# Mutations in a minibinder against a DUF3263 domain-containing protein

The target is a DUF3263 domain-containing protein from Amnibacterium flavum.

Target sequence: MEDMLPPEELSLLTFQDTHPQHRGAKEAAIRTRFGIGSARFYQRVHSLVRRPDVVAEYPQLAFRILRLEESAEHRREERSRMRRVA

Starting binder sequence: MTEVERLVAALPPDDDPVEALFALYSRVLPRKLEAHARRLDAIPEAERRRAIRRFAREIRRIEAEFQAIIRREERRQRR

A model of the two together, with the target as the first chain:
């Protein structure tokens, strides 16, 4: 039983997978559970799902999170474009 | 010719070639993950640890190839 993700890192991925939508309650839960802000949380998750050892061990988990990141980027790009219209 | 080199060579011309390279990488990784997950489901459990290690090495190599190509393109744009 060696070489597993540290429990905290797996918890970050699992939390993201079960709480995909960003809401105010999620921000509070992130700070309470992990002791970090939402920006740091998303940066950690983004980094983790690109680690070769992580994606090799948990490909379905990583795939679902990567698909969510792709969709969220698309929505943010649309909102940014709408804001630029004067 | 590596898989990465083949994919990069097949990219259409782009006004922002660095951005096109990042976009290509973003498309490649999920496809590889999906195929890997299907492979793990299709092999005996005793073989899965070896398949996991092999895939991790493949992703490390692909990542390194993309980084090298992107850095080369970034240097070209600055000169």
């Amino acid at each position: 039983m060696e070489d597993m993700l540290p429990p905290e890192e797996l918890s970050l991925l699992t939390f993201q997978d079960t709480h995909p939508q960003h809401r105010g309650a999620k921000e509070a839960a992130i700070r309470t559970r992990f002791g970090i802000g939402s920006a740091r949380f998303y940066q950690r998750v983004h980094s983790l799902v690109r680690r070769p050892d992580v994606v090799a061990e948990y490909p379905q988990l990583a795939f679902r999170i990567l698909r969510l990141e792709e969709s969220a980027e698309h929505r943010r790009e649309e909102r940014s474009r709408m804001r630029r219209v004067a | 010719m590596t898989e990465v080199e083949r994919l990069v060579a097949a990219l259409p011309p782009d006004d922002d070639p660095v951005e096109a390279l990042f976009a290509l990488y973003s498309r490649v990784l999920p496809r590889k993950l999906e195929a890997h997950a299907r492979r793990l489901d299709a092999i005996p459990e005793a073989e899965r640890r070896r398949a996991i290690r092999r895939f991790a090495r493949e992703i490390r190599r692909i990542e390194a190839e993309f980084q090298a190509i992107i850095r080369r393109e970034e240097r070209r744009q600055r000169r």

All structures and outcomes below are computational predictions, and none has been tested by experiment.

## Contacts with target P52, A56 and F63

The first mutant changes R to A at position 60 of the starting design, which serves as the template until a mutant outranks it. Binder R60, in the third helix, rests against target P52. With this mutation installed, the binder is predicted to be far inferior. No reliable bound arrangement emerges, possibly because a methyl group cannot cover the proline ring as the long aliphatic stem of arginine does.

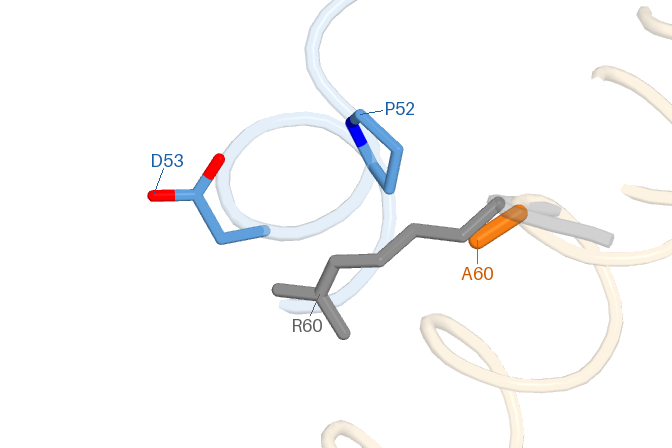
R to A at position 60 near target P52 and D53, overlaid on the template's pose, with the old side chain gray, the new one orange and target residues blue. In every panel, a dashed line is a polar contact in that particular model; the description keeps to bonds found in a majority of the models.

The next mutation is H to L at position 36, in the second helix. Binder H36 hydrogen-bonds to the backbone of target A56 and lies against both that residue and target P59. The mutant is predicted to bind much worse than the template, and its placement is uncertain. Leucine offers a nonpolar surface but no side-chain hydrogen bond, so the loss of that directional contact is a likely cause.

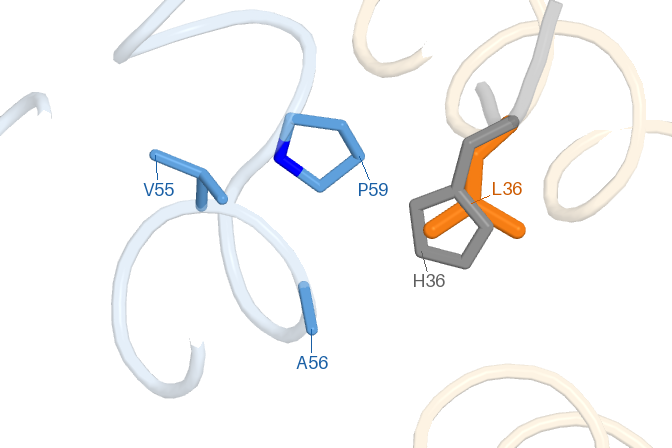
H to L at position 36, overlaid on the template's pose beside target V55, A56 and P59.

E to K at position 34 reverses the charge of a second-helix residue that leans on target F63. Modeling suggests that the binder loses a great deal of affinity, and it yields no dependable complex. Both side chains have methylene groups that could meet an aromatic ring, which points to charge instead: lysine may be repelled by the nearby target R67.

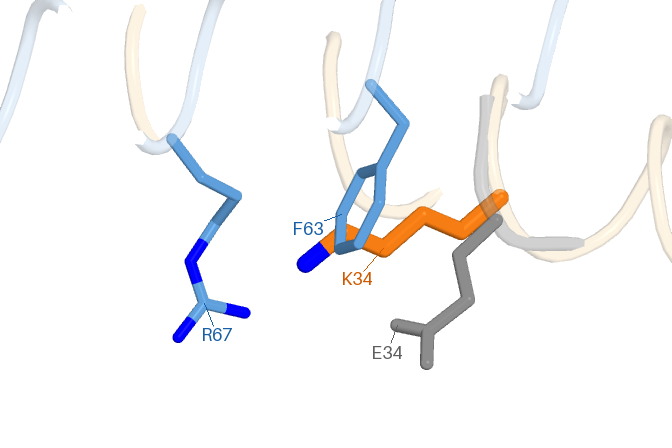
E to K at position 34, overlaid on the template's pose with target F63 and R67.

In the third helix, binder I52 contacts target A56 and E57, and the mutation here is I to S at position 52. Its predicted effect on binding is unfavorable. The mutant has no well-defined position on the target. Serine is small and polar, and probably cannot replace the hydrophobic cover that isoleucine gives these two residues.

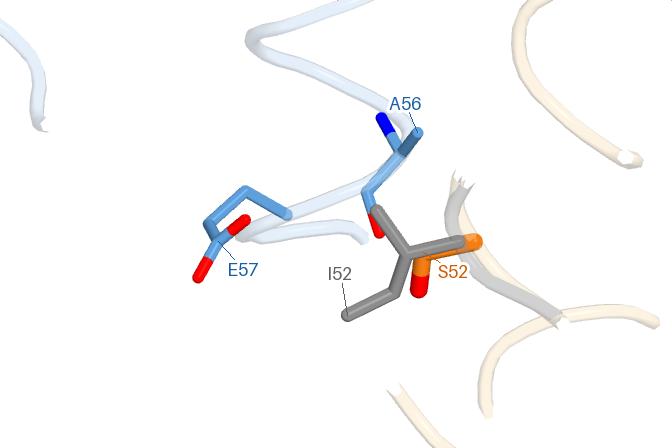
I to S at position 52, overlaid on the template's pose next to target A56 and E57.

I to Y at position 59 puts an aromatic ring on the third helix, where isoleucine sits against target P52 and V55. Predicted affinity is compromised, and the mode of binding is left unresolved. The small nonpolar patch formed by proline and valine may suit a compact aliphatic group better than a longer side chain with a polar tip.

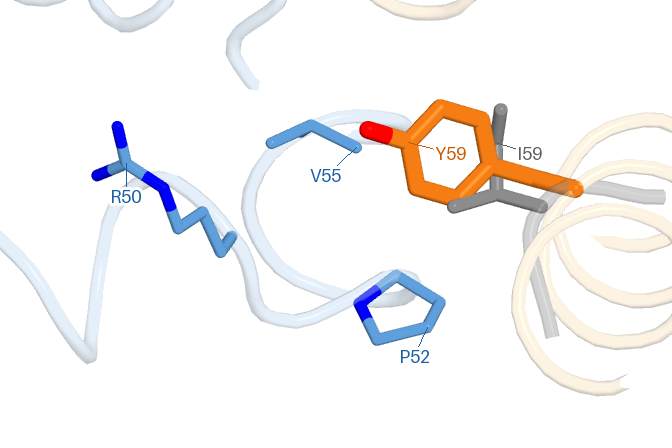
I to Y at position 59, overlaid on the template's pose near target R50, P52 and V55.

Binder A56, also in the third helix, touches target P52. With A to N at position 56 installed, the binder is expected to be markedly inferior. It cannot be placed on the target with confidence. Alanine lets the helix approach closely, whereas a larger amide may crowd the proline and bury polar atoms without partners.

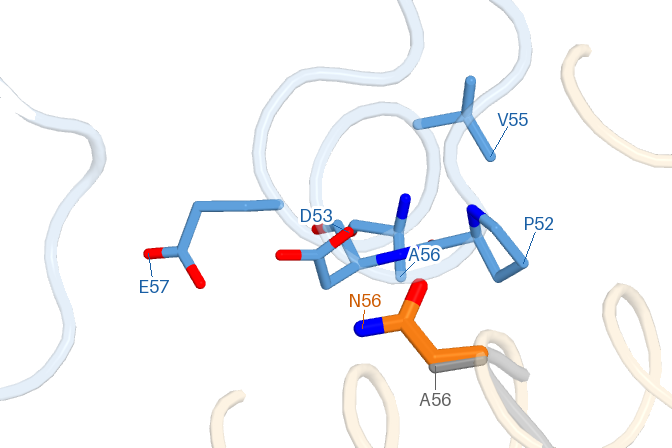
A to N at position 56, overlaid on the template's pose among target P52, D53, V55, A56 and E57.

## The second helix beside target P59 and Q60

L to F at position 40 enlarges a binder side chain that lies against target P59. This mutant is computed to be a worse binder than the template, with no trustworthy bound geometry. Aromatic rings often stack well on proline, but this site may depend on the particular shape of leucine.

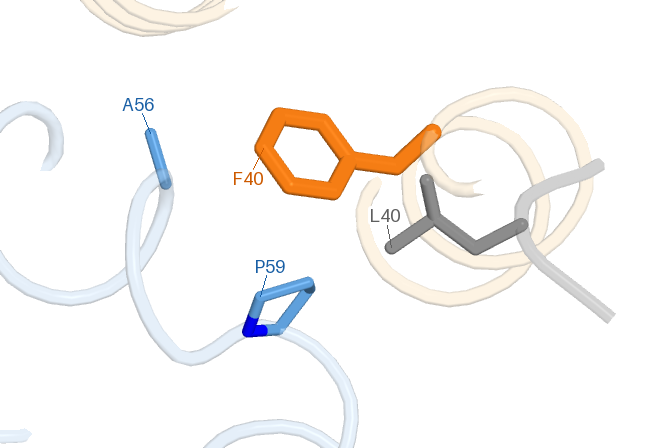
L to F at position 40, shown with target A56 and P59.

L to I at position 40 alters the same contact with target P59 while keeping the side-chain volume. Modeling suggests that the binder loses affinity, and its docking is again uncertain. Isoleucine branches nearer the backbone and may meet the proline less well. Taken together, the two substitutions imply that hydrophobicity alone is insufficient here.

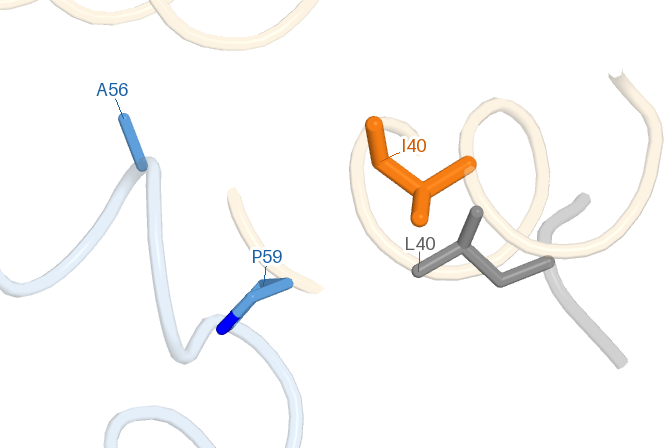
L to I at position 40, shown with target A56 and P59.

The neighboring binder residue, D41, only grazes target Q60. For D to S at position 41, the predicted effect on binding is unfavorable, and no convincing complex forms. Such a marginal contact does not explain the result. The negative charge might help stabilize the binder's own arginine-rich helices, although that is conjecture.

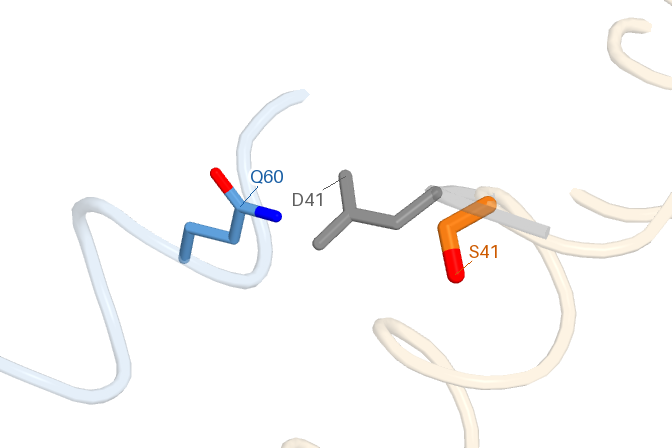
D to S at position 41, shown with target Q60.

## The third helix along target E57 and P52

R to S at position 49 replaces a binder arginine that forms a salt bridge with target E57. Predicted affinity is reduced, and the mutant's orientation on the target is unsettled. Serine has neither the charge nor the reach to pair with the glutamate, so the missing salt bridge is the simplest interpretation.

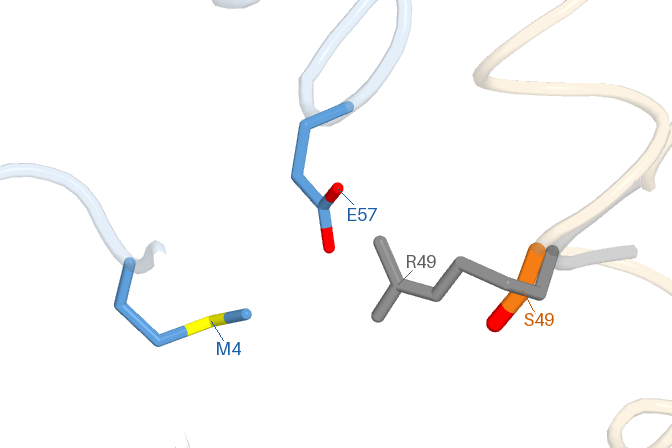
R to S at position 49, overlaid on the template's pose with target M4 and E57.

I to E at position 59 introduces a charge where the template's isoleucine meets target P52 and V55. With this mutation, the binder is predicted to be inferior, and no bound structure is well supported. A carboxylate is costly to strip of water against nonpolar residues. As with tyrosine, the result is consistent with a preference for a compact, wholly nonpolar side chain.

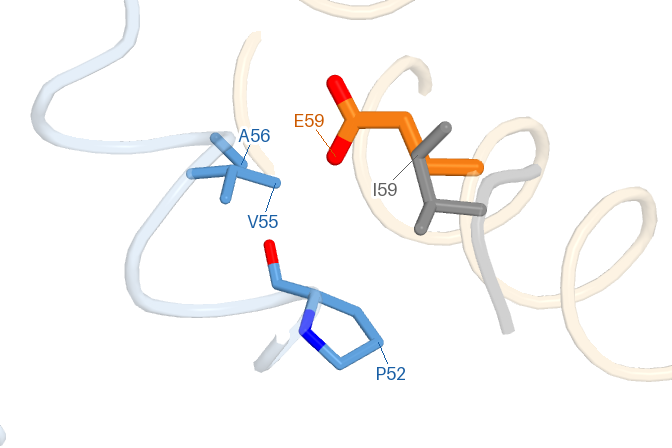
I to E at position 59, overlaid on the template's pose beside target P52, V55 and A56.

## Positions in the second and third helices

E to A at position 19 affects a second-helix residue that has no persistent contact with the target. The mutant is predicted to be a better binder than the template and takes its place. A19 makes no lasting contact either, so the interface offers no direct explanation. Alanine favors helix formation, and this or the removal of a negative charge could act indirectly.

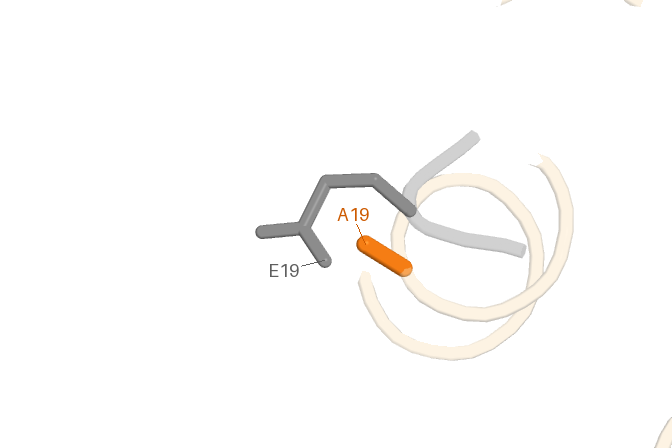
E to A at position 19, with no target residue close enough to be drawn.

On the template carrying A19, I to K at position 52 replaces the binder residue that covers target A56 and E57. Modeling suggests a steep loss of affinity and gives no credible arrangement of the two chains. Lysine could in principle pair with target E57, but no such benefit is evident. Both this mutant and the serine mutant suggest that the branched hydrocarbon surface of isoleucine is what matters.

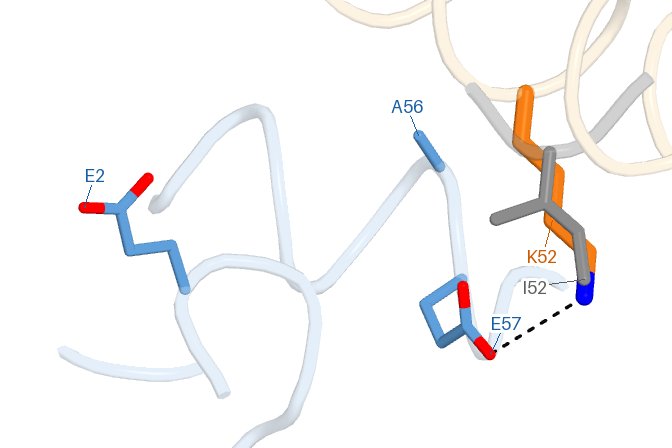
I to K at position 52, shown with target E2, A56 and E57.

## The second helix along target F63 and L66

P to I at position 30 replaces a proline within the second helix that contacts target F63. The predicted effect on binding is favorable, and the mutant, now carrying A19 and I30, becomes the template. Binder I30 keeps the contact with target F63 and also reaches L66, R67 and E70. The gain plausibly comes from covering these nonpolar groups and aliphatic stems. Restoring the backbone NH that proline lacks may also steady the helix.

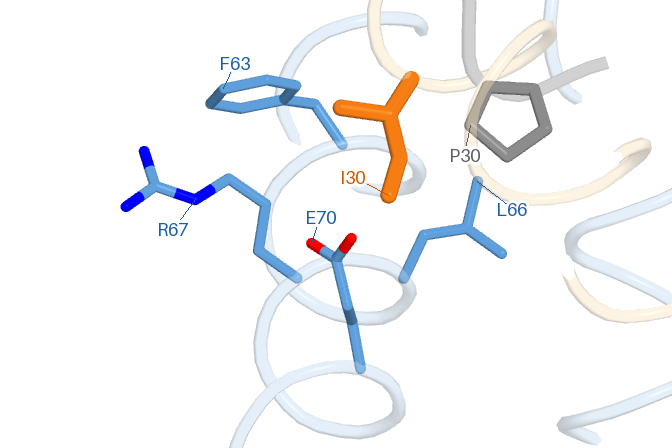
P to I at position 30, shown with target F63, L66, R67 and E70.

The adjacent binder residue, L29, nestles against target R50 and L66 in this template. For L to I at position 29, predicted affinity is severely compromised, and the complex becomes poorly defined. Since the two residues are isomers, shape is the likely issue: moving the branch toward the backbone may spoil the fit against the arginine stem and the target's leucine.

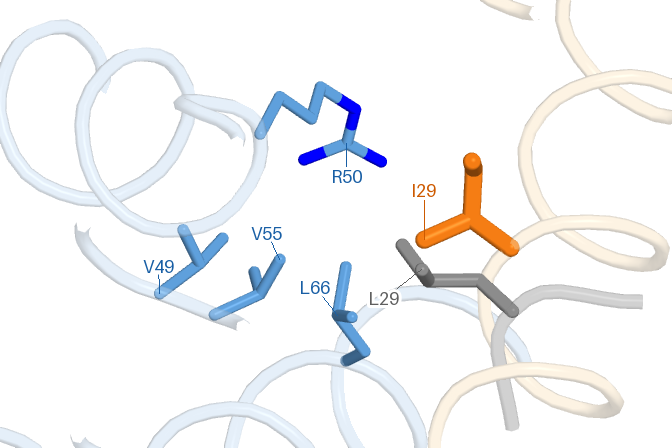
L to I at position 29, shown with target V49, R50, V55 and L66.

L to A at position 33 shortens a second-helix side chain that contacts target V55, P59, A62 and F63. With this mutation installed, the binder is predicted to be superior, and A33 joins A19 and I30 in the template. The alanine only brushes target V55, P59 and F63, while binder F55 gains a contact with target V55. Leucine may have been too bulky here, so that removing it lets neighboring side chains settle against the target.

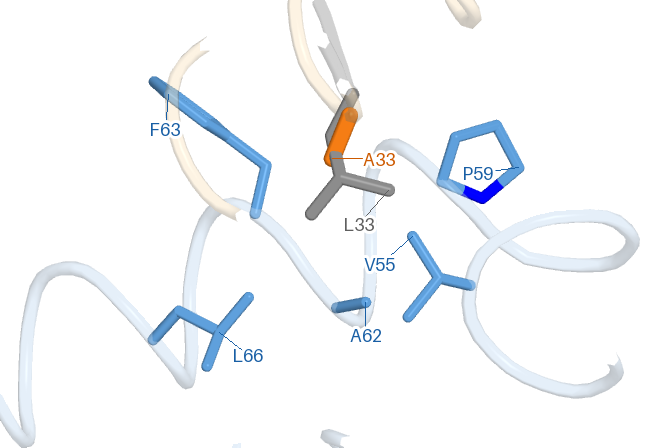
L to A at position 33, shown with target V55, P59, A62, F63 and L66.

L to W at position 29 places a large indole where leucine meets target R50 and L66. The mutant is predicted to bind far worse than the template, and its location on the target is unclear. Tryptophan may be too large for the space. Together with the isoleucine result, this suggests a site closely matched to the shape of leucine.

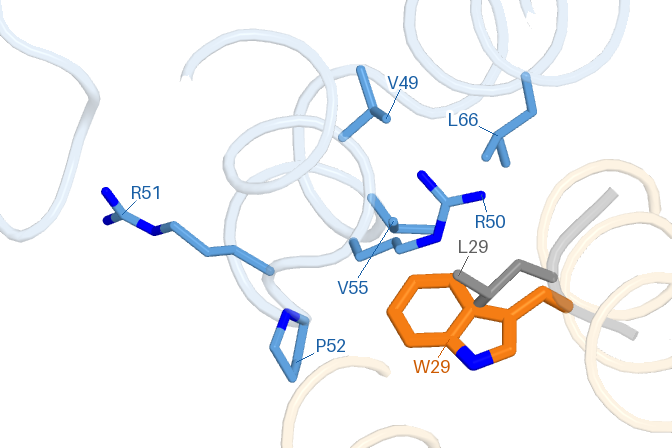
L to W at position 29, shown with target V49, R50, R51, P52, V55 and L66.

## The assembled interface

The best design overall carries E to A at position 19, P to I at position 30 and L to A at position 33. It is predicted to bind far better than the starting design, and its interface is modeled with confidence.

Final binder sequence: MTEVERLVAALPPDDDPVAALFALYSRVLIRKAEAHARRLDAIPEAERRRAIRRFAREIRRIEAEFQAIIRREERRQRR

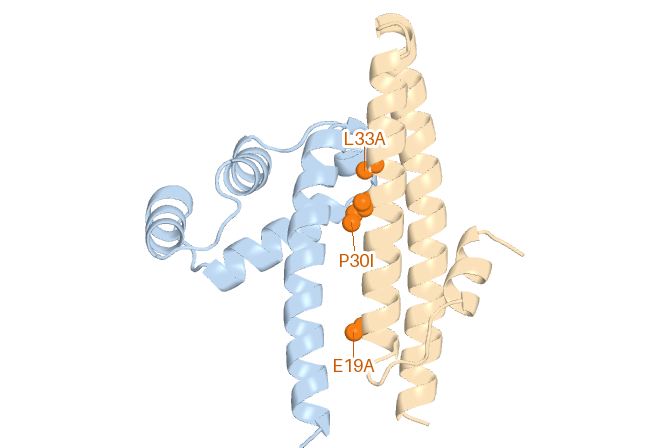
The whole final complex, with the target pale blue, the binder pale orange and side chains that differ from the start as orange spheres.

The predictions favor a binder that covers the target's helical surface from R50 to E70 with closely fitted side chains. On the second helix, they favor leucine at 29 against target R50 and L66, isoleucine at 30 across target F63, L66, R67 and E70, and leucine at 40 on target P59. Alanine is preferred to leucine at 33, and to glutamate at 19, away from the contact surface. On the third helix, they favor isoleucine at 52 over target A56 and E57, and small A56, aliphatic I59 and long R60 around target P52, although binder A56 is not a steady contact in the final model.

Among polar residues, the predictions support keeping binder H36 for its hydrogen bond to the backbone of target A56, R49 for its salt bridge with target E57, and the acidic E34 and D41. The final model also has binder D15 paired with target R84, S26 hydrogen-bonded to target R50, A37 against target P59 and Q60, F55 against target V55 and A56, and E63 against target P52, but no mutant tests these positions.

The predictions disfavor polar or charged replacements at 52 and 59, an amide at 56, lysine at 34, and shortening either R49 or R60. They also disfavor exchanging leucine at 29 or 40 for isoleucine or for the aromatic residues tried, which suggests that this target rewards matching shape more than added hydrophobic bulk.